# A nanobody against UPF0235 protein COA65_09540

Target, UPF0235 protein COA65_09540 from Alphaproteobacteria: MAKGHPFSERAGVTGVTYVAVHVTPKASRTRIEGLRTDAKGETALKIAVTAAPDQGKANAAMCRLLAREWGLAKRQITIVQGAKARRKLLRLSDNRNALAQRLEAWLKTHHG

Starting nanobody, numbered sequentially along the chain: EVQLVESGGGLVQAGGSLRLSCVASGITSSLFIKAWYRQPPGNERDWVATIIVGKTAYADSVKGRFTVSRDNAKNTLYLQMNSLEPEDTATYYCWDQLRMIWGQGTLVTVSS

Predicted complex (target, then binder):
Amino acid sequence: MAKGHPFSERAGVTGVTYVAVHVTPKASRTRIEGLRTDAKGETALKIAVTAAPDQGKANAAMCRLLAREWGLAKRQITIVQGAKARRKLLRLSDNRNALAQRLEAWLKTHHG
Amino acid sequence: EVQLVESGGGLVQAGGSLRLSCVASGITSSLFIKAWYRQPPGNERDWVATIIVGKTAYADSVKGRFTVSRDNAKNTLYLQMNSLEPEDTATYYCWDQLRMIWGQGTLVTVSS
């Protein structure tokens, strides 16, 4: 997704939502810090985890946190880009076809 | 299926103004993370502005001249463009980040 998503994927697929995240490992506390829009226009959810930056540990901690916060099973959260980078793209699957609306409501009460 | 349709582009003299619209269909309420991007002729797509639940962010090149806004009742995102310059000539695209969809684009040409 380096240059904004260039028409190669459509969100017409029911139950799929994408969230960009930026993960800070080895933080003093595990938490969701808020939204930031970078100079290239990509908005990411900033997340701190106490887990070490080892590829599996920080990712697992992030997924556990988000699964708990969003009421998802861990298998519903897939890292589709940036597994070894701090900036990641997550794909969320949910057959109920309301996930994007639920995430919007969640963000209104937590970060906006 | 969610679709984004831009309109309002055209030819305008430098110093002029245009208002672009992006109508979202196939969703009931959510213009959660929406952005405007533009692609100048022969160049890559560049970020212009983002709106997130009432917060806005702008590329430095358009700050003070462009305003992004939203009308949730009409499911419409707007881009008000003032003090247009020839460098603003581009195809303007609406982007829905949660759903990873682009609009079809609307051409803005600013003549000197």

All structures and effects on binding described here are computed predictions, not measurements.

## The contacts around target Glu104 and Thr43

Once phenylalanine is put in place of Ser30, valine in place of Ile33 and threonine in place of Leu98, the binder is predicted to grip far more loosely than its parent, the starting design. In the parent, Ser30 hydrogen-bonds to target Glu104 and Ile33 rests on target Thr43. Leu98 lies against target Thr17 and Ala100, pairing its backbone with target Tyr18. The variant cannot be placed reliably, and no single edit can be blamed.

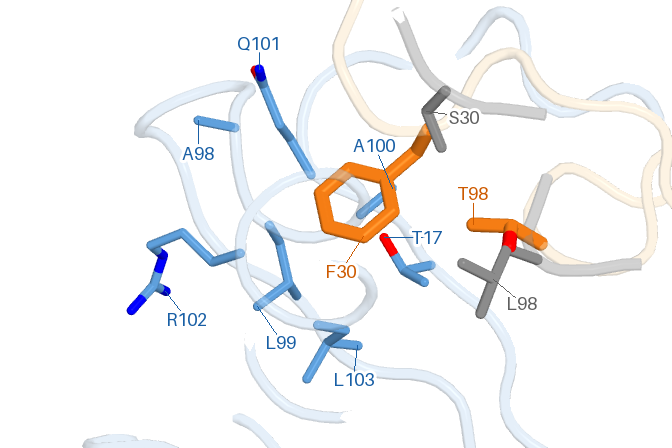
Phe30 and Thr98 laid onto the parent's pose near target Thr17, Ala100 and Gln101, with old side chains gray, new ones orange and target residues blue. In every panel, a dashed line is a polar contact in that particular model; the text follows the consensus of the predictions, so the two can differ.

With aspartate in place of Val53 and valine in place of Ala57, the modelled complex is much weaker than the parent's. These CDR2 positions originally lie against target Lys108 and just graze target Thr37, respectively. Aspartate might seem a natural partner for lysine, but no dependable pose emerges, and the contacts leave the loss unexplained.

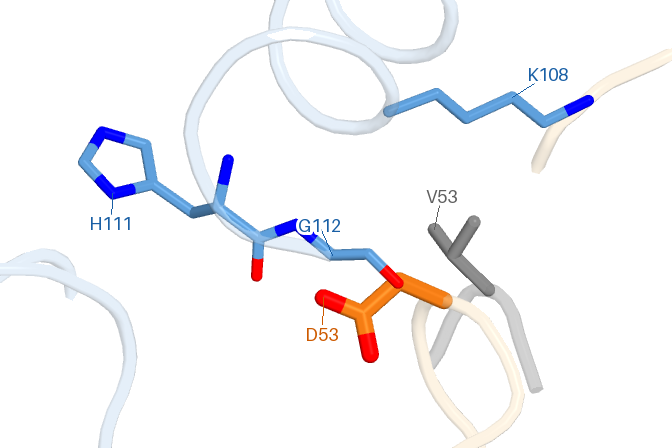
Asp53 laid onto the parent's pose beside target Lys108 and His111.

Alanine in place of Ile33, serine in place of Ile52 and glycine in place of Lys55 have sharply weakened binding as their predicted consequence. Both isoleucines cover target Thr43 in the parent, while Lys55 brushes target His111 and Gly112. Shrinking all three may remove too much nonpolar surface, although the variant's placement is too uncertain to confirm this.

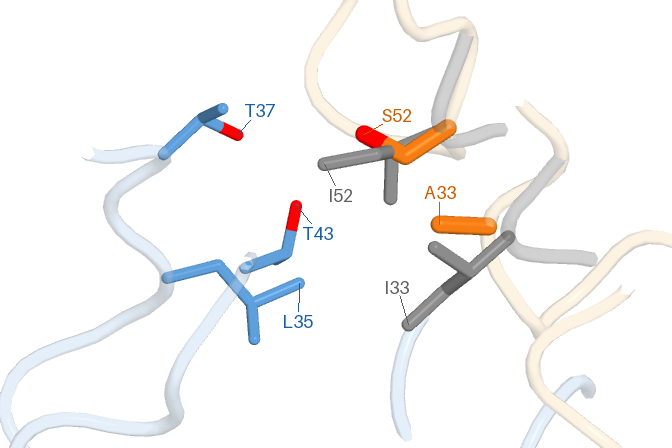
Ala33 and Ser52 laid onto the parent's pose near target Leu35, Thr37 and Thr43.

## CDR3, CDR1 and the surface near target Tyr18

Given tyrosine in place of Ser30, methionine in place of Lys34 and arginine in place of Met100, the binder is expected to hold the target more tightly than the parent does. Arg100 keeps methionine's packing against target Tyr18 and Leu89 and adds a salt bridge to target Glu42, despite the like charge of target Arg10 nearby. Arginine suits such a site because its stem can pack while its tip pairs with an acid.

Binder Gln97 also gains a hydrogen bond to target Glu42. Tyr30 trades serine's hydrogen bond for packing on target Glu104, and position 34 makes no lasting contact either way. The salt bridge plausibly helps, but the edits are not separated, and all three pass into the new parent.

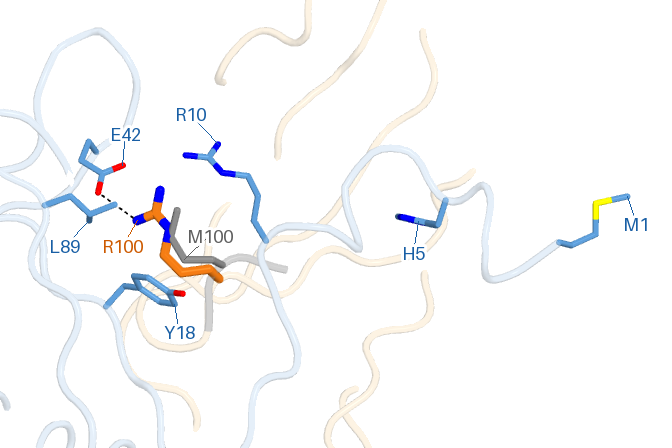
Arginine in place of Met100, among target Arg10, Tyr18, Glu42 and Leu89.

The variant with threonine in place of Ser29, methionine in place of Phe32 and threonine in place of Arg99 forms a far weaker predicted complex. In the parent, Ser29 meets target Gln101, Phe32 lies on target Glu104 and Leu107, and Arg99 skims target Ala11 and Ala100. Losing the ring that covers this helix is one possible cause, but there is no trustworthy pose to check.

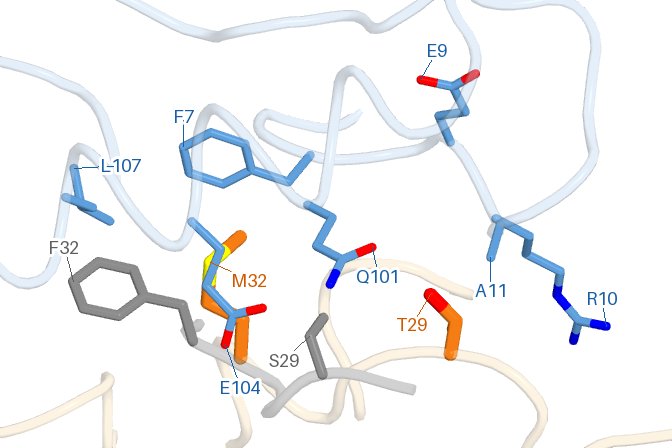
Thr29 and Met32, shown with target Phe7, Gln101, Glu104 and Leu107.

For isoleucine in place of Leu31, glutamine in place of Arg99 and leucine in place of Arg100, the computed consequence is a large loss of binding. Leu31 has no persistent contact and Arg99 only marginal ones, so suspicion falls on position 100, where leucine cannot form a salt bridge with target Glu42. The variant finds no convincing position on the target.

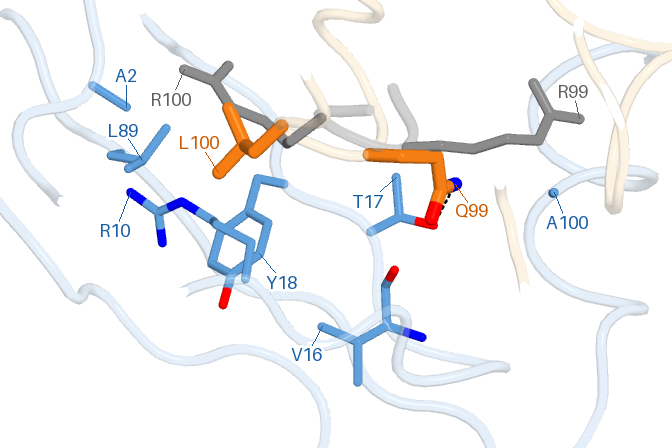
Gln99 and Leu100, shown with target Arg10, Thr17, Tyr18 and Leu89.

Once proline stands in place of Phe32, the predicted grip becomes far looser than the parent's. Proline still touches target Glu104 and Leu107, and binder Ser29 gains a hydrogen bond to that glutamate, but binder Gln97 loses its bond to target Glu42. Proline offers less surface than phenylalanine, constrains the backbone and lacks an amide hydrogen, any of which could matter here.

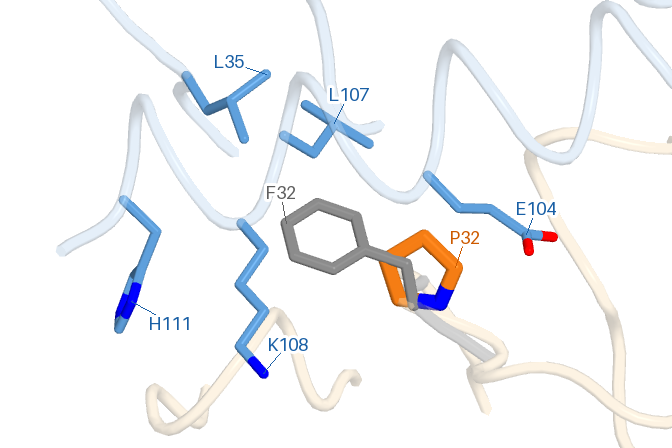
Proline in place of Phe32, facing target Leu35, Glu104, Leu107 and Lys108.

A complex with isoleucine in place of Leu31, serine in place of Thr50 and serine in place of Arg100 is predicted to be much less tight, and its geometry is unresolved. The parent's Thr50 only lightly meets target Thr37, Gly41 and Thr43. Serine at 100 probably costs more, having neither the length to cover target Tyr18 and Leu89 nor a charge for target Glu42.

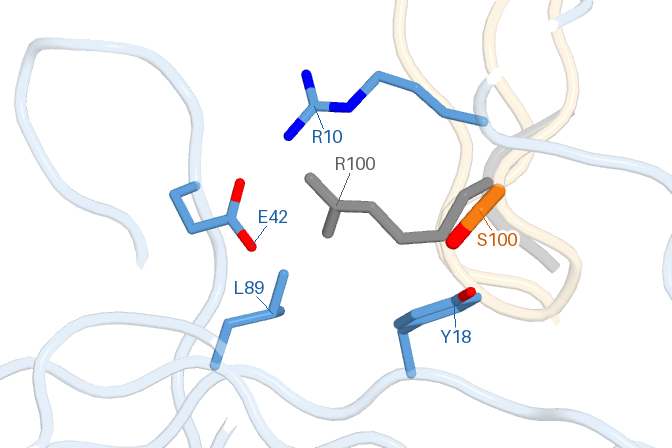
Ser100 laid onto the parent's pose near target Tyr18, Glu42 and Leu89.

Tyrosine in place of Trp95 results in weaker predicted binding. Neither ring keeps a steady contact with the target in this setting, so the interface offers no direct explanation. The larger ring may help support CDR3.

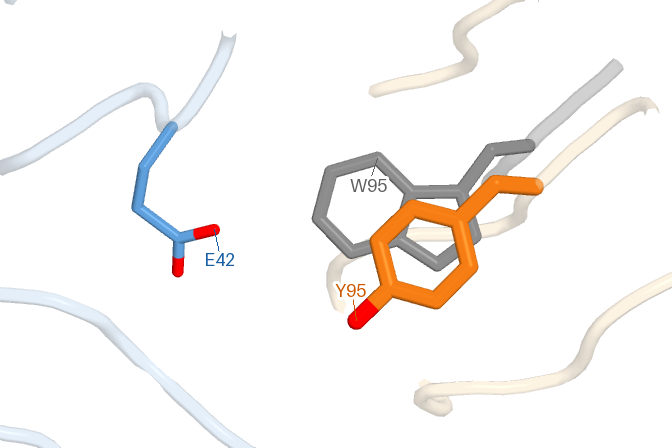
Tyrosine in place of Trp95, near target Glu42.

With aspartate in place of Ser29 and asparagine in place of Thr50, the binder should grip far more loosely, according to the model, which cannot settle on a pose. Aspartate brings a negative charge to the position beside target Gln101, on the helix bearing Glu104. Asparagine removes threonine's methyl group near target Thr37. Either could be responsible.

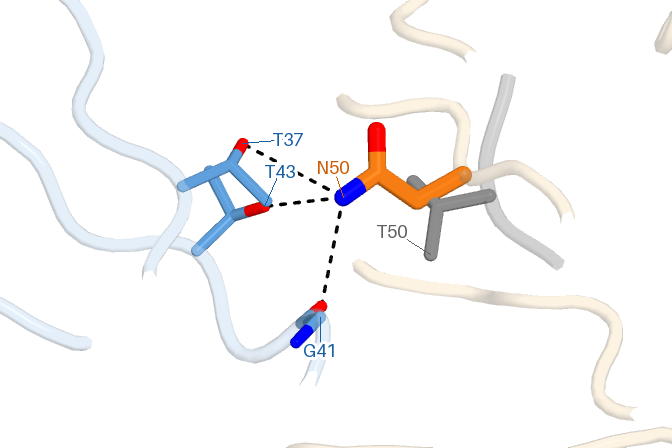
Asparagine in place of Thr50, near target Thr37, Gly41 and Thr43.

The complex carrying valine in place of Thr50, arginine in place of Leu98 and isoleucine in place of Arg100 is computed to bind much less tightly, with no reliable arrangement. Position 50 loses its hydroxyl, position 100 loses its salt bridge, and a charge replaces the leucine lying on target Thr17. An arginine elsewhere in CDR3 does not appear to compensate in this combination.

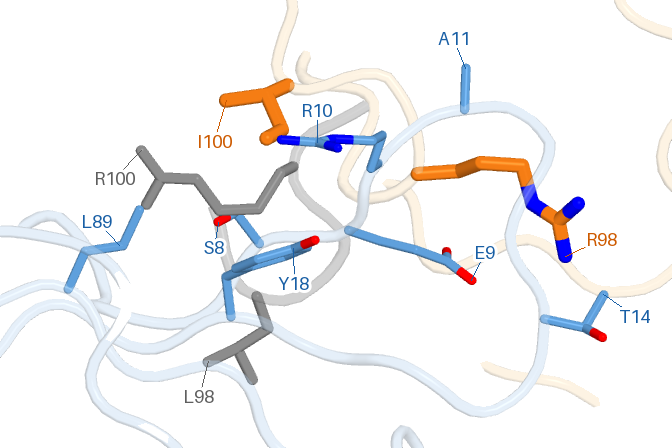
Arg98 and Ile100, shown with target Glu9, Arg10, Tyr18 and Leu89.

## CDR2 beside target Thr37 and Thr43

Valine in place of Ile52, together with aspartate in place of Val53, has strengthened binding as its predicted consequence. The shorter Val52 still rests on target Thr43. Val53 has no steady contact in this parent, whereas Asp53 just reaches target Lys108 and His111, where a negative charge may be welcome.

Elsewhere, binder Thr28 hydrogen-bonds to target Gln101, the backbone of binder Phe32 bonds to target Glu104, and binder Thr50 settles onto target Thr37. The gain may therefore come from a small reseating of the binder. Both edits are kept, although Asp53 earlier belonged to a much poorer variant.

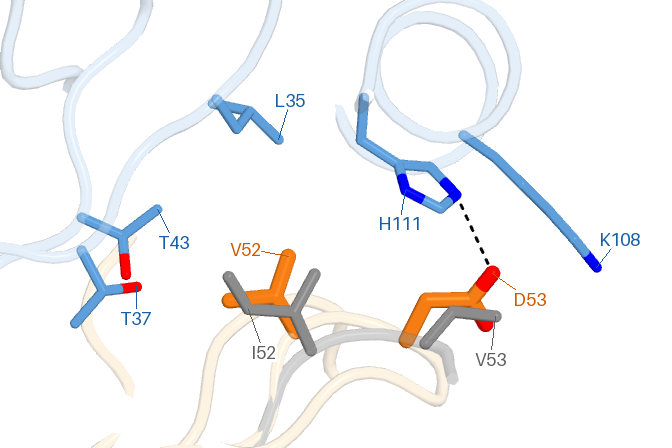
Val52 and Asp53, near target Thr37, Thr43, Lys108 and His111.

Once valine is put in place of Ala57, the binder is predicted to grip more tightly than its parent. Both side chains touch target Thr37, but valine's extra methyl groups may fill the space better. Binder Trp95 now meets target Glu42 and the backbone of binder Arg100 pairs with target Gly12, while binder Thr28 loses its bond to target Gln101. This variant becomes the parent. It contains both Asp53 and Val57, which fared badly together in the starting design, so their effect seems to depend on the surrounding sequence.

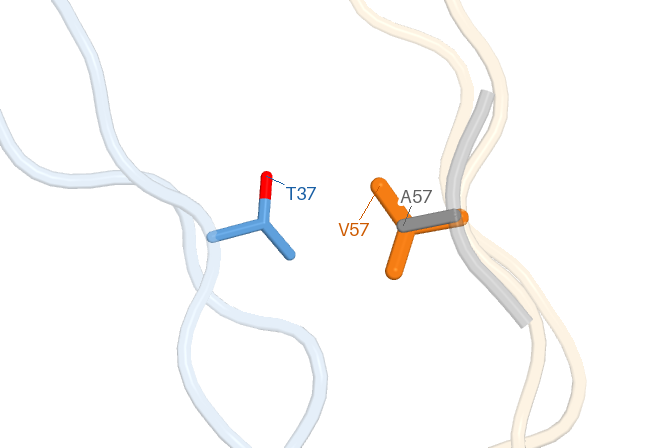
Valine in place of Ala57, against target Thr37.

## The loops facing target Tyr18 and the Glu104 helix

With lysine in place of Arg100, the predicted complex is far weaker and has no well-defined pose. The parent's arginine combines a backbone bond to target Gly12, packing on target Tyr18 and Leu89, and the salt bridge to target Glu42. Since lysine is also positive, the site probably depends on arginine's reach and flat, hydrogen-bonding tip as well as its charge.

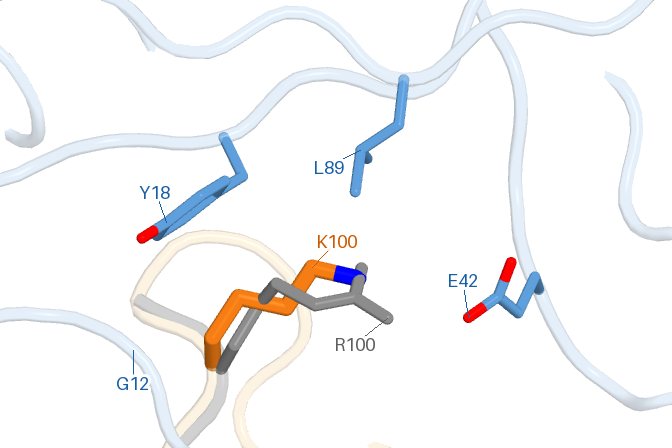
Lys100 laid onto the parent's pose among target Gly12, Tyr18, Glu42 and Leu89.

The expected consequence of arginine in place of Ser29 and phenylalanine in place of Leu98 is greatly weakened binding. Arg29 gives up serine's light contact with target Gln101 and Glu104. Leu98 lies on target Glu104 and Leu107 in this parent, whereas Phe98 spreads over target Thr17, Ala100, Leu103 and Leu107, keeping the backbone bond to target Tyr18. Binder Arg100 loses its bond to target Gly12, so the ring may gain its wider contact by displacing the loop.

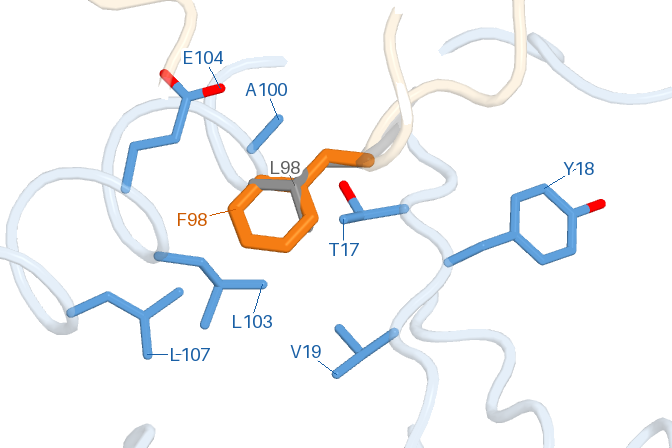
Phenylalanine in place of Leu98, among target Thr17, Tyr18, Leu103 and Leu107.

Given leucine in place of Ile27, lysine in place of Ser29 and glutamine in place of Ile33, the modelled grip is far looser. The binder adopts a different pose, in which positions 27 and 29 lose their slight contact with target Gln101. Gln33 hydrogen-bonds to the backbone of target His5, whereas isoleucine rested on target Thr43. That nonpolar contact may help fix the parent's orientation.

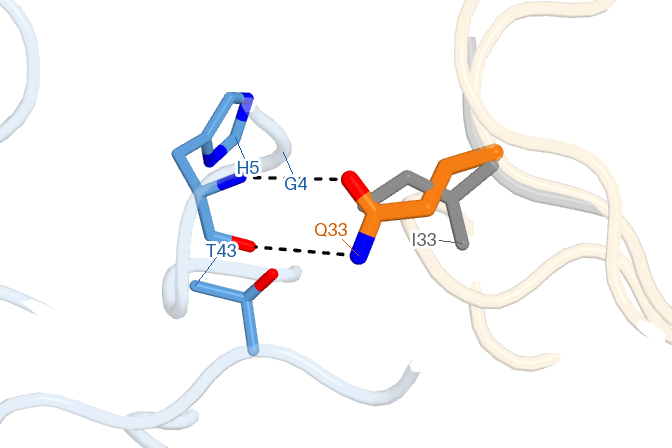
Glutamine in place of Ile33, with the parent laid onto the new pose, near target Gly4, His5 and Thr43.

The variant with tyrosine in place of Leu98 and lysine in place of Arg100 is predicted to bind much less tightly and cannot be positioned with confidence. Tyrosine brings a bulky, polar-tipped ring to leucine's place by target Leu107. Lys100 alone already causes a large predicted loss, so the tyrosine's own effect is unknown.

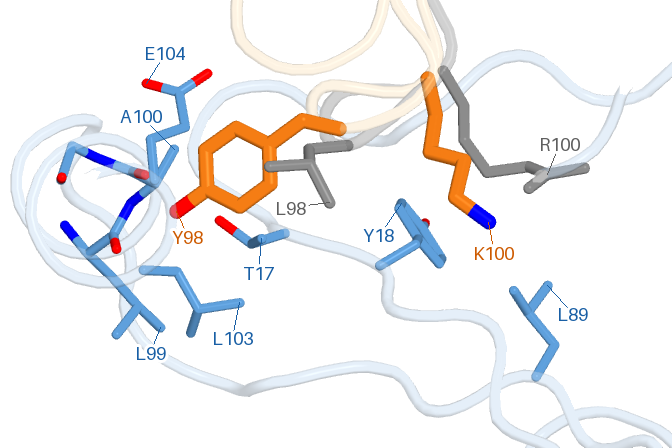
Tyr98 and Lys100 laid onto the parent's pose near target Tyr18, Leu89, Leu103 and Glu104.

## The interface as a whole

The best design carries Tyr30, Met34, Val52, Asp53, Val57 and Arg100. It has a confidently modelled interface and is predicted to bind far better than the start.

Its sequence: EVQLVESGGGLVQAGGSLRLSCVASGITSYLFIMAWYRQPPGNERDWVATIVDGKTVYADSVKGRFTVSRDNAKNTLYLQMNSLEPEDTATYYCWDQLRRIWGQGTLVTVSS

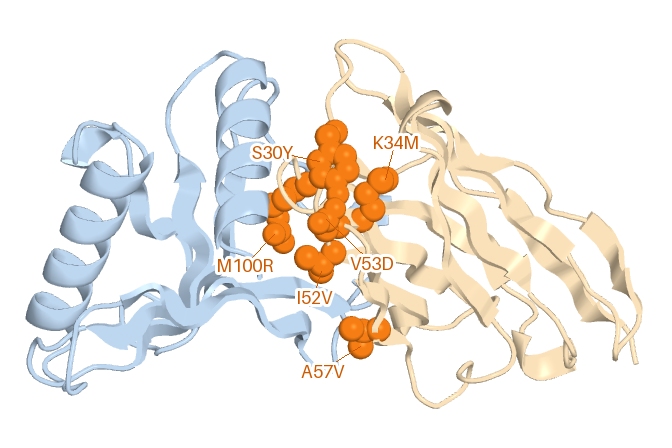
The final complex, with the target pale blue, the binder pale orange and side chains that differ from the start as orange spheres.

The predictions favor a CDR3 held by backbone hydrogen bonds, from binder Leu98 to target Tyr18 and from binder Arg100 to target Gly12. Position 100 does best as arginine, covering target Tyr18 and Leu89 while pairing with target Glu42. Binder Trp95 and Gln97 also meet that glutamate. On the target's helix, the model favors an aromatic ring at binder position 32 and leucine at 98, against Glu104 and Leu107, with binder Arg99 forming a salt bridge to Glu104.

Around target Thr37 and Thr43, the favored side chains are branched and largely nonpolar: binder Ile33, Thr50, Val52 and Val57. The unedited framework extends the interface, with Trp47 on target Ala39 to Gly41, Arg45 paired with target Glu9, and Tyr93 on target Pro6 and Phe7.

The clearest edits to avoid, by these predictions, are lysine at 100, proline at 32 and, less severely, tyrosine at 95. Variants that change Ser29, Ile33 or Leu98 also fare poorly, but each carries other edits, so the case against those changes is less certain.